Target, 6-carboxy-5,6,7,8-tetrahydropterin synthase from Syntrophomonadaceae: MPYYLTVSQNFEAAHYLSGYSGNCANIHGHTWKVEVTIVGSQLDSIGMLVDFRDIRRELAAVLVQFDHALINEIAPFDKINPTSENLAFFIYQHMKGQFAGYRLESVKVWESEHAWAVYKEEE

Starting binder, a nanobody (VHH): QLQLVESGGGLVQAGGSMRLSCAASGFTDDYIMGWHRQAPGKQRELVAKIYRGRIYYDDSVKGRFTISRDNTKNTVYLQMNSLKVEDTAVYYCAAPSVFPEDPNDYWGQGTQVTVSS

The two are predicted to dock like this:
């Protein structure tokens, strides 16, 4: 019976989308929310799947480069648009494999309180 | 163009040292580079990875193994010290996909490391 553990972290960053015909083509700032979900079924002797602080530490290590920055200046976003989809993929690729005995289920990136993208691998 | 070729494996006694090399032709510093290993009868596991100076080690190798990257030689290294019999495995160099449109991960063919007691 699997347990799903989610950690979230916000950061403040600006971006723009090349080739877009709306307001997003201009530099603008967001509060970005990122949720990382780990899945596993084996609890330790005190009933924990994994310490949330360990998940948060790994996520913070990936996100620190973006905080208070223009994402378009940070590789690979100097070559691809920093969309919520592409950020979710980036964060997923940087965190996968780091949870021995557990699986990285998904990364969700909220561009606003009403819109988000989720990346997850196929089984 | 994009290729990963491991070298440097072999037989070593417990307590010894060995350095693995991965020729990473065509891989820019935009790529996460890593070492994985697969012991007989076990699943492949991440050992270490490096991205622009940010380094991760599995707990089983911390303090004994060092990953490094030389972008001028397009080479990734794994320095393995204080080797244990439990470190016996095929070691693979790997780079996950950078771009969603090309989702393939890259793997070398592997190099055998055997630690004898």
């Amino acid at each position: 019976m699997p347990y799903y553990l989610t950690v979230s972290q916000n950061f403040e960053a600006a971006h723009y989308l090349s080739g877009y015909s709306g307001n997003c083509a201009n530099i603008h700032g967001h509060t970005w929310k990122v949720e990382v979900t780990i899945v596993g079924s084996q609890l330790d002797s005190i009933g924990m799947l994994v310490d949330f602080r360990d998940i948060r530490r790994e996520l913070a290590a990936v996100l620190v480069q973006f905080d208070h920055a223009l994402i378009n200046e940070i590789a690979p976003f100097d070559k691809i648009n920093p969309t919520s989809e592409n950020l979710a993929f980036f964060i997923y690729q940087h965190m996968k494999g780091q949870f021995a005995g557990y699986r990285l289920e998904s990364v969700k990136v909220w561009e606003s309180e009403h819109a988000w993208a989720v990346y997850k691998e196929e089984e | 163009q994009l290729q990963l070729v491991e070298s440097g494996g072999g037989l070593v006694q417990a307590g010894g040292s060995m350095r693995l090399s991965c020729a990473a032709s065509g891989f820019t510093d935009d790529y996460i580079m890593g070492w994985h290993r697969q012991a007989p009868g076990k699943q492949r596991e991440l050992v270490a990875k490096i991205y622009r100076g940010r380094i991760y080690y599995d707990d089983s190798v911390k303090g004994r193994f060092t990953i490094s990257r030389d972008n001028t030689k397009n080479t990734v290294y794994l320095q393995m010290n204080s080797l244990k019999v439990e470190d016996t495995a095929v070691y693979y160099c790997a780079a996950p996909s950078v771009f969603p449109e090309d989702p393939n991960d890259y793997w070398g063919q592997g190099t055998q490391v055997t630690v004898s007691s």

The site lay across helices of the target that carry Arg57, Glu58, Ala61 and Gln65 in one stretch and Phe89, Phe90, Gln93 and His94 in another. Loops added Ala75, Pro76, Lys79, Ile80 and the segment from Lys96 to Gly101. Residues are numbered sequentially along each chain, so nanobody positions do not follow an antibody scheme.

All structures and effects on binding described here were predicted by computation, and none was measured in a laboratory. Each round made one substitution in the incumbent, the best design up to that point, and compared the variant with it.

Round 1 made P96N in CDR3, and predicted affinity fell sharply. The binder's Pro96 had only grazed the target's Gln93 and Lys96, yet with asparagine the nanobody could not be placed reliably on the target. So little direct contact hardly explains the loss, which may instead reflect a change in the shape of the loop. Pro96 stayed.

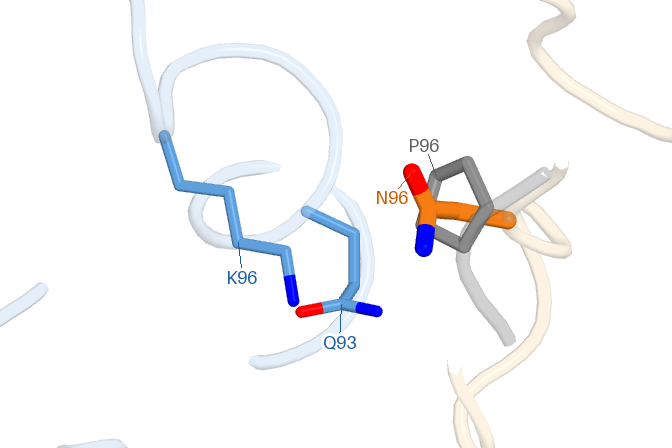
P96N laid onto the earlier pose beside the target's Gln93 and Lys96, with the old side chain in gray, the new one in orange and target residues in blue. Dashes in these pictures mark polar contacts in a single prediction; some don't hold up in repeat predictions, and the text doesn't count them.

Round 2 tried I32N in CDR1, and computed binding was about the same. Isoleucine had rested against the target's Gln93 and His94, whereas asparagine reached only His94. Elsewhere, the binder's Asp30 traded its salt bridge with Lys79 for contact with Ala75, and its Tyr51 moved a hydrogen bond from the Ala75 backbone to Gln65. The gains and losses may have balanced. The incumbent kept Ile32.

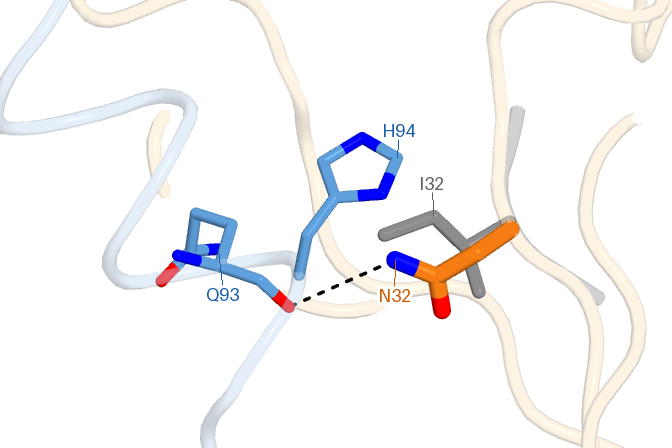
I32N with the target's Gln93 and His94.

Round 3 introduced F99L in CDR3, which gave a better predicted binder and a new incumbent. Phenylalanine had packed against the target's Ile80, while leucine met both Pro76 and Ile80. A smaller, branched side chain probably fitted this nonpolar patch more closely than a flat ring. The binder also gained contacts from Leu46 to the target's Gln98 and from Arg52 to Ala75, although Arg52 now lay near the positive charge of Lys79.

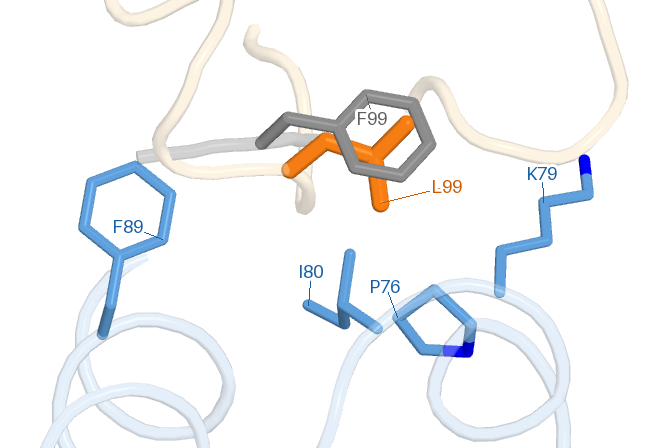
F99L among the target's Pro76, Lys79, Ile80 and Phe89.

In round 4, Y51L in CDR2 made the modelled interaction much weaker. The tyrosine ring had lain against the target's Phe90 and His94. Leucine kept only His94, and the binder's Lys49 lost its hydrogen bond to Gln98. Hydrophobic character alone was apparently insufficient where a longer, aromatic side chain could span two target rings. Tyr51 was retained.

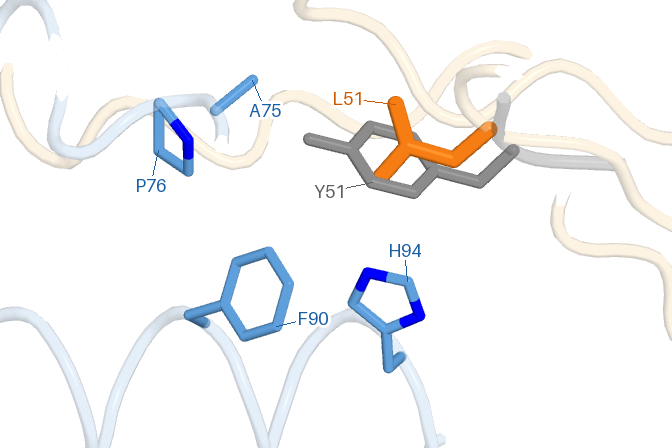
Y51L with the target's Ala75, Pro76, Phe90 and His94.

Round 5 placed S97R in CDR3, leaving predicted affinity essentially unchanged. Serine had bonded to the target's Gln93 through its backbone. Arginine preserved that hydrogen bond, added another to the target's Tyr119 and lay against Phe89. Meanwhile the binder's Tyr51 lost contact with Phe90 and its Arg52 with Ala75, which may have offset the additions. The substitution was not carried forward.

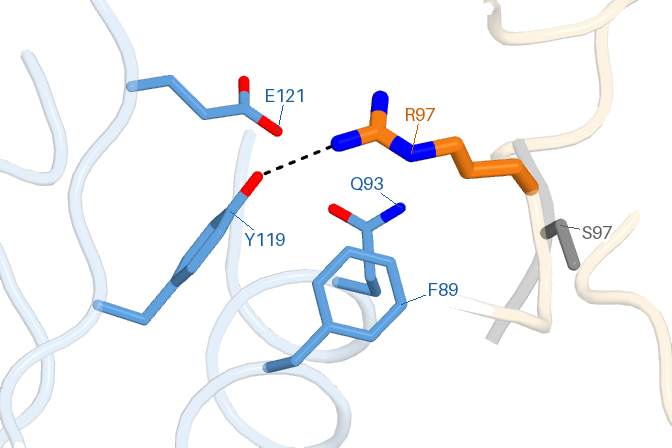
S97R with the target's Phe89, Gln93, Tyr119 and Glu121.

Round 6 tested Y51S, and computed binding went down steeply. Where tyrosine had covered the target's Phe90 and His94, serine scarcely reached His94. The binder's Arg52 formed new hydrogen bonds to Gln65 and the Ala75 backbone, but these evidently did not make up for the missing ring. The incumbent stood.

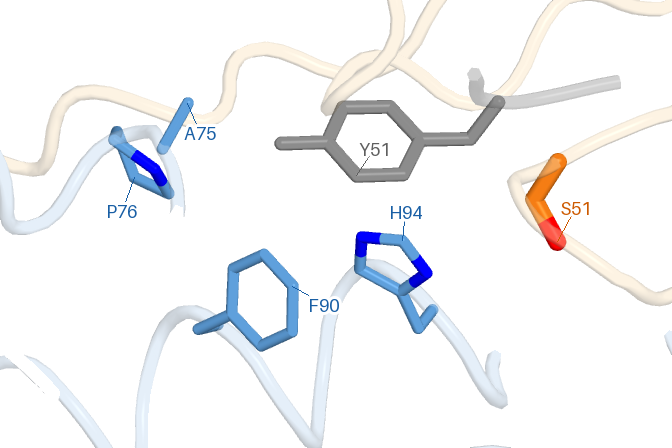
Y51S beside Ala75, Pro76, Phe90 and His94 of the target.

Round 7 made S97E, producing a far poorer predicted binder. The incumbent had a backbone hydrogen bond from Ser97 to the target's Gln93, but the variant had no dependable bound arrangement to compare with it. Repulsion from the target's Glu121 is one possible cause, though no contacts were available to confirm it. Serine remained.

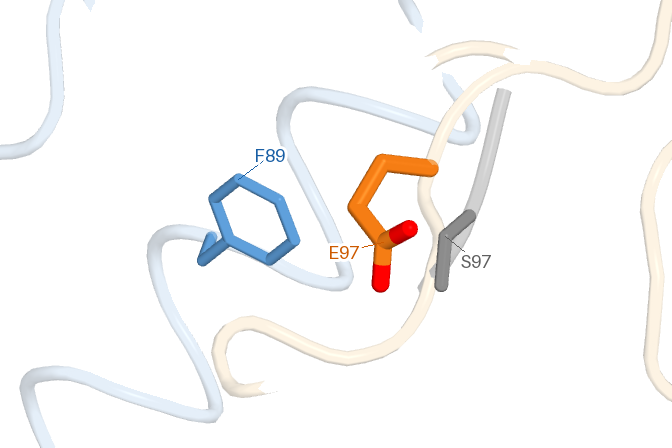
S97E with the target's Phe89.

Round 8 brought Y56R into CDR2, and predicted affinity rose. Tyrosine had leaned on the target's Glu58 and Gln98 and hydrogen-bonded to the Gln98 backbone. Arginine instead formed a salt bridge with Glu58 and touched Ala61, while the binder's Arg54 gained contact with Gln65. The charge pair seems to have outweighed both the nearby positive charge of the target's Arg57 and some lost packing around Gly97 and Gln98. This variant, carrying F99L+Y56R, became the incumbent.

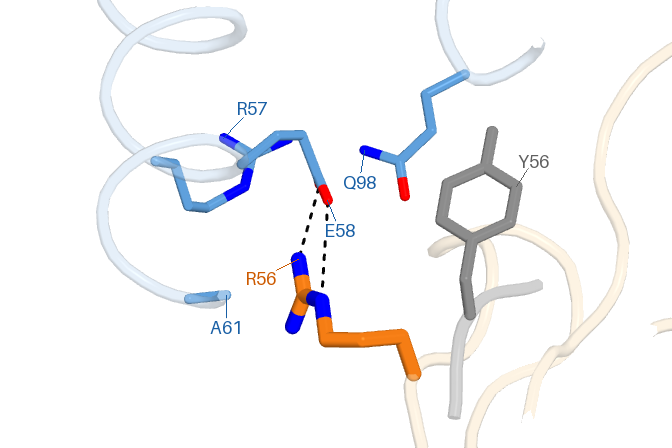
Y56R among the target's Arg57, Glu58, Ala61 and Gln98.

With P100N in CDR3 in round 9, the modelled interaction became much weaker. Proline had sat against the target's Phe89, and the asparagine variant yielded no trustworthy placement. Proline both restricts a loop's backbone and offers a nonpolar face to an aromatic ring, so a flexible, polar replacement may have removed two advantages at once. Pro100 was kept.

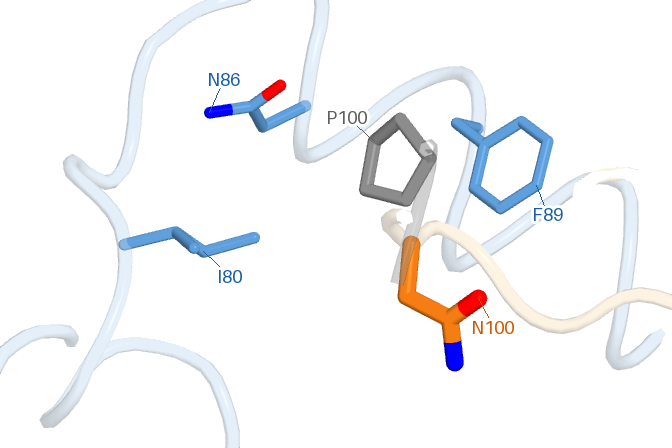
P100N laid onto the earlier pose, with the target's Ile80, Asn86 and Phe89.

Round 10 tried D30Q in CDR1, and computed binding went down by a wide margin. Aspartate had formed a salt bridge with the target's Lys79, whereas neutral glutamine lay against Ala75 and Pro76. The binder's Tyr51 also exchanged its Ala75 and Phe90 contacts for Gln65, and its Ile32 lost Gln93. Since the same salt bridge had vanished in round 2 at little cost, the wider rearrangement probably contributed. Asp30 stayed.

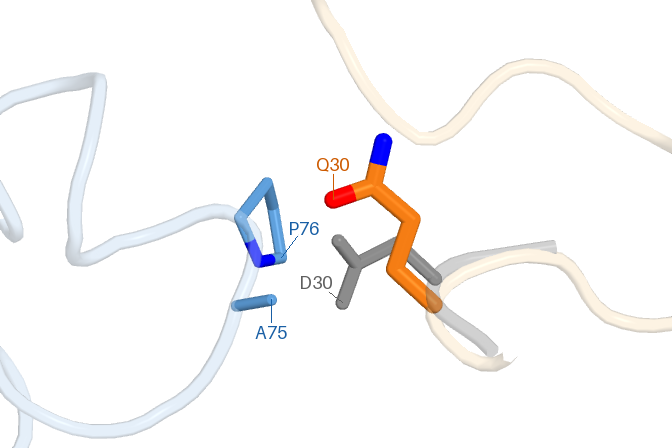
D30Q with the target's Ala75 and Pro76, the old binder laid onto the new pose.

Round 11 introduced R56E, and predicted affinity fell. Reversing the charge replaced the salt bridge to the target's Glu58 with two negative groups close together. Glutamate did form a hydrogen bond to Gln98, and the like-charge pairing with the target's Arg57 was gone, which suggests that Glu58 was the more influential neighbour. The incumbent retained Arg56.

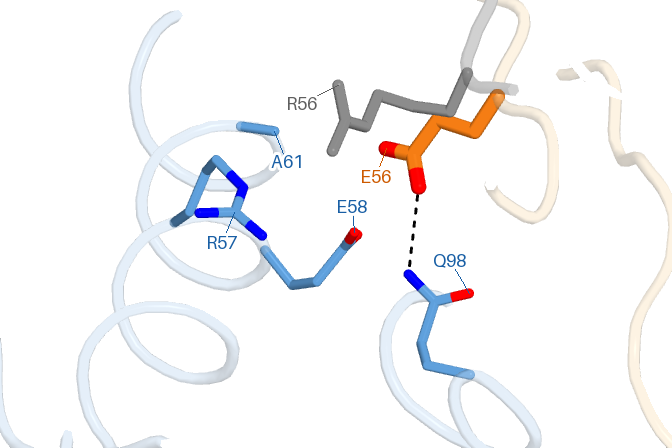
R56E beside the target's Arg57, Glu58, Ala61 and Gln98.

In round 12, Y51I gave a much poorer predicted binder and was set aside. In this incumbent, tyrosine hydrogen-bonded to the target's Ala75 backbone as well as packing against Phe90 and His94. Isoleucine merely brushed His94. As with leucine, an aliphatic side chain seemed to lack the necessary reach, and it had no hydroxyl to offer.

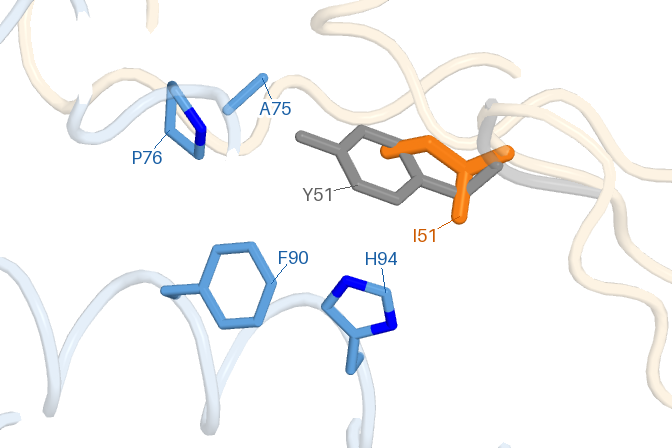
Y51I with the target's Ala75, Pro76, Phe90 and His94.

Round 13 tested S97Y, and the modelled interaction weakened greatly. The backbone hydrogen bond to the target's Gln93 gave way to a marginal contact, and the binder's Tyr51 lost its bond to the Ala75 backbone. Size alone is an unlikely reason, because arginine had been tolerated. A rigid ring may have displaced the loop where a flexible chain could bend aside. Ser97 stayed.

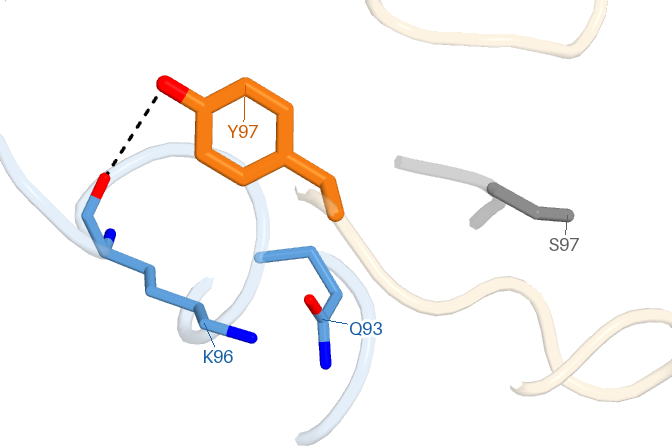
S97Y with the target's Gln93 and Lys96, the old binder laid onto the new pose.

Round 14 made P96I in CDR3, and computed binding went up. In the incumbent, proline packed against the target's Lys96, and isoleucine extended that contact to Gln93. Its branched side chain plausibly covered more of the carbon-rich stems of these two polar residues. No other contacts changed. The variant, now F99L+Y56R+P96I, took over as incumbent.

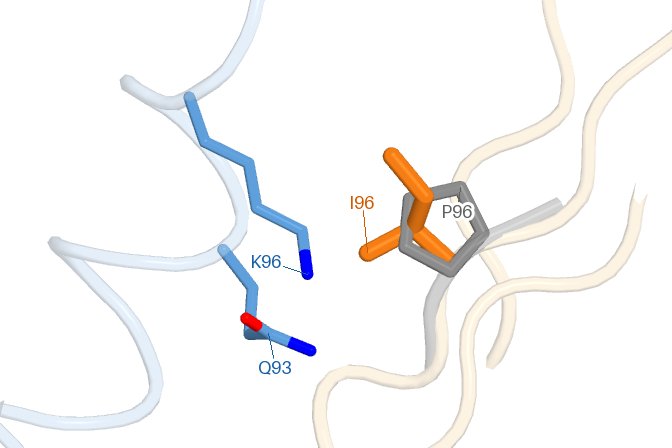
P96I beside the target's Gln93 and Lys96.

Round 15 tried L99Y, which lowered predicted affinity. Tyrosine kept leucine's contacts with the target's Pro76 and Ile80 and added Lys79, so touching more residues brought no benefit. Together with the earlier comparison against phenylalanine, this suggested that the patch suited a compact aliphatic group better than an aromatic one. Leu99 remained.

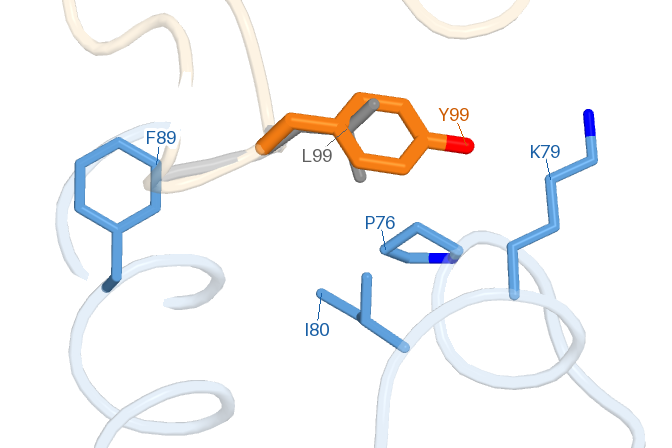
L99Y among the target's Pro76, Lys79, Ile80 and Phe89.

In round 16, P100F yielded a poorer predicted binder. Phenylalanine still met the target's Phe89 and also reached Tyr119, so the contacts alone do not explain the decline. It was milder than with asparagine, consistent with a nonpolar replacement preserving the packing while giving up proline's hold on the loop. The incumbent kept its proline.

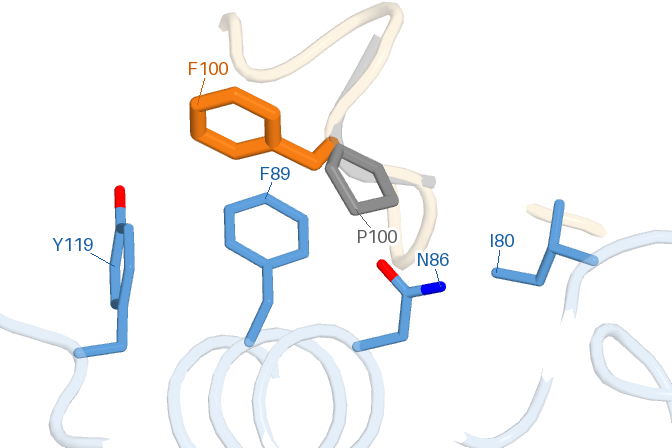
P100F with the target's Ile80, Asn86, Phe89 and Tyr119.

Round 17 introduced Y51A, and predicted affinity dropped steeply. Alanine made only glancing contact with the target's His94, losing both the Phe90 packing and the hydrogen bond to the Ala75 backbone. The binder's framework residue Gln43 also lost its bond to the Gly101 backbone. A methyl group presumably left most of the ring's space empty, and Tyr51 was retained.

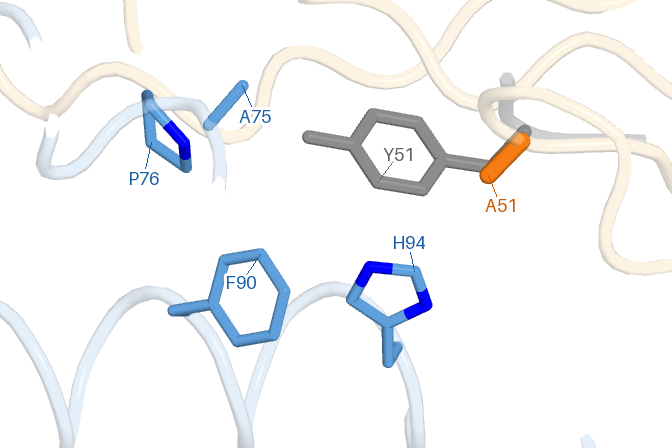
Y51A beside the target's Ala75, Pro76, Phe90 and His94.

Round 18 tested I96T, and computed binding held roughly level. Threonine kept the contact with the target's Gln93 but not with Lys96, while the binder's Arg54 gained a hydrogen bond to the Ala61 backbone. Threonine and isoleucine both branch at the first side-chain carbon, unlike asparagine, so shape may have mattered more here than polarity. Ile96 stayed in the incumbent.

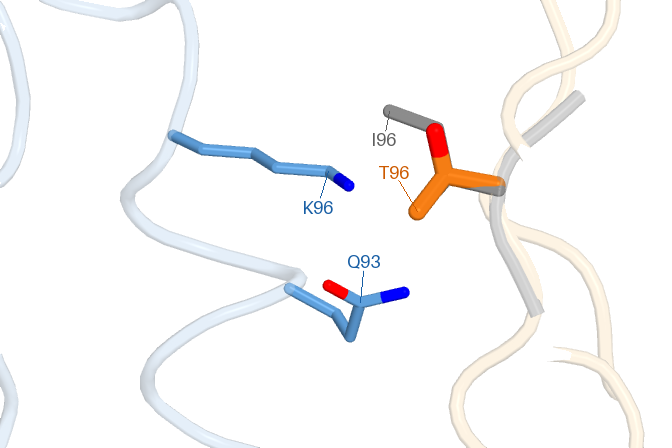
I96T with the target's Gln93 and Lys96.

Round 19 made S97Q, and the modelled interaction got much weaker. Glutamine kept the same backbone hydrogen bond to the target's Gln93 as serine, leaving the loss unexplained by the contacts. One possibility is that larger side chains carried a cost here that only arginine, among those tried, repaid with extra interactions. Ser97 was kept.

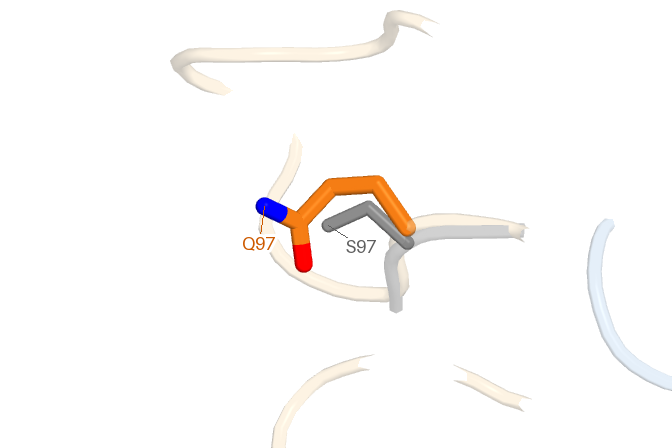
Close-up of S97Q, with no target residue near enough to be drawn.

The best design overall was the incumbent from round 14, Y56R+P96I+F99L. It was a far better predicted binder than the starting nanobody, and its interface was modelled with confidence.

Its sequence: QLQLVESGGGLVQAGGSMRLSCAASGFTDDYIMGWHRQAPGKQRELVAKIYRGRIRYDDSVKGRFTISRDNTKNTVYLQMNSLKVEDTAVYYCAAISVLPEDPNDYWGQGTQVTVSS

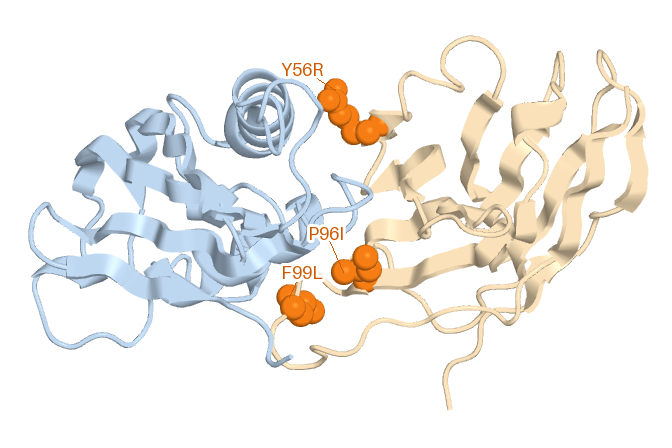
The whole final complex, with the target in pale blue, the binder in pale orange and the side chains that differ from the start as orange spheres.

Taken together, the predictions favored a binder that set a tyrosine at position 51 against the target's Phe90 and His94, within hydrogen-bonding reach of the Ala75 backbone. In CDR3 they favored compact side chains: isoleucine or threonine at 96 beside Gln93, serine at 97 with its backbone bonded to Gln93, leucine at 99 on Pro76 and Ile80, and proline at 100 on Phe89. Around this core they preferred complementary charges, with the binder's Arg56 facing Glu58 and its Asp30 facing Lys79. Asparagine at 32 and arginine at 97 were tolerated without improving predicted affinity.

The choices to avoid, by the same predictions, were small or aliphatic residues at binder position 51, asparagine at 96 or 100, aromatic rings at 99 or 100, and glutamate, glutamine or tyrosine at 97. Glutamate at 56 and glutamine at 30 were also disfavored. Larger side chains often touched more of this target without raising computed binding, which appeared to depend more on close fit, matched charge and a well-held CDR3 loop.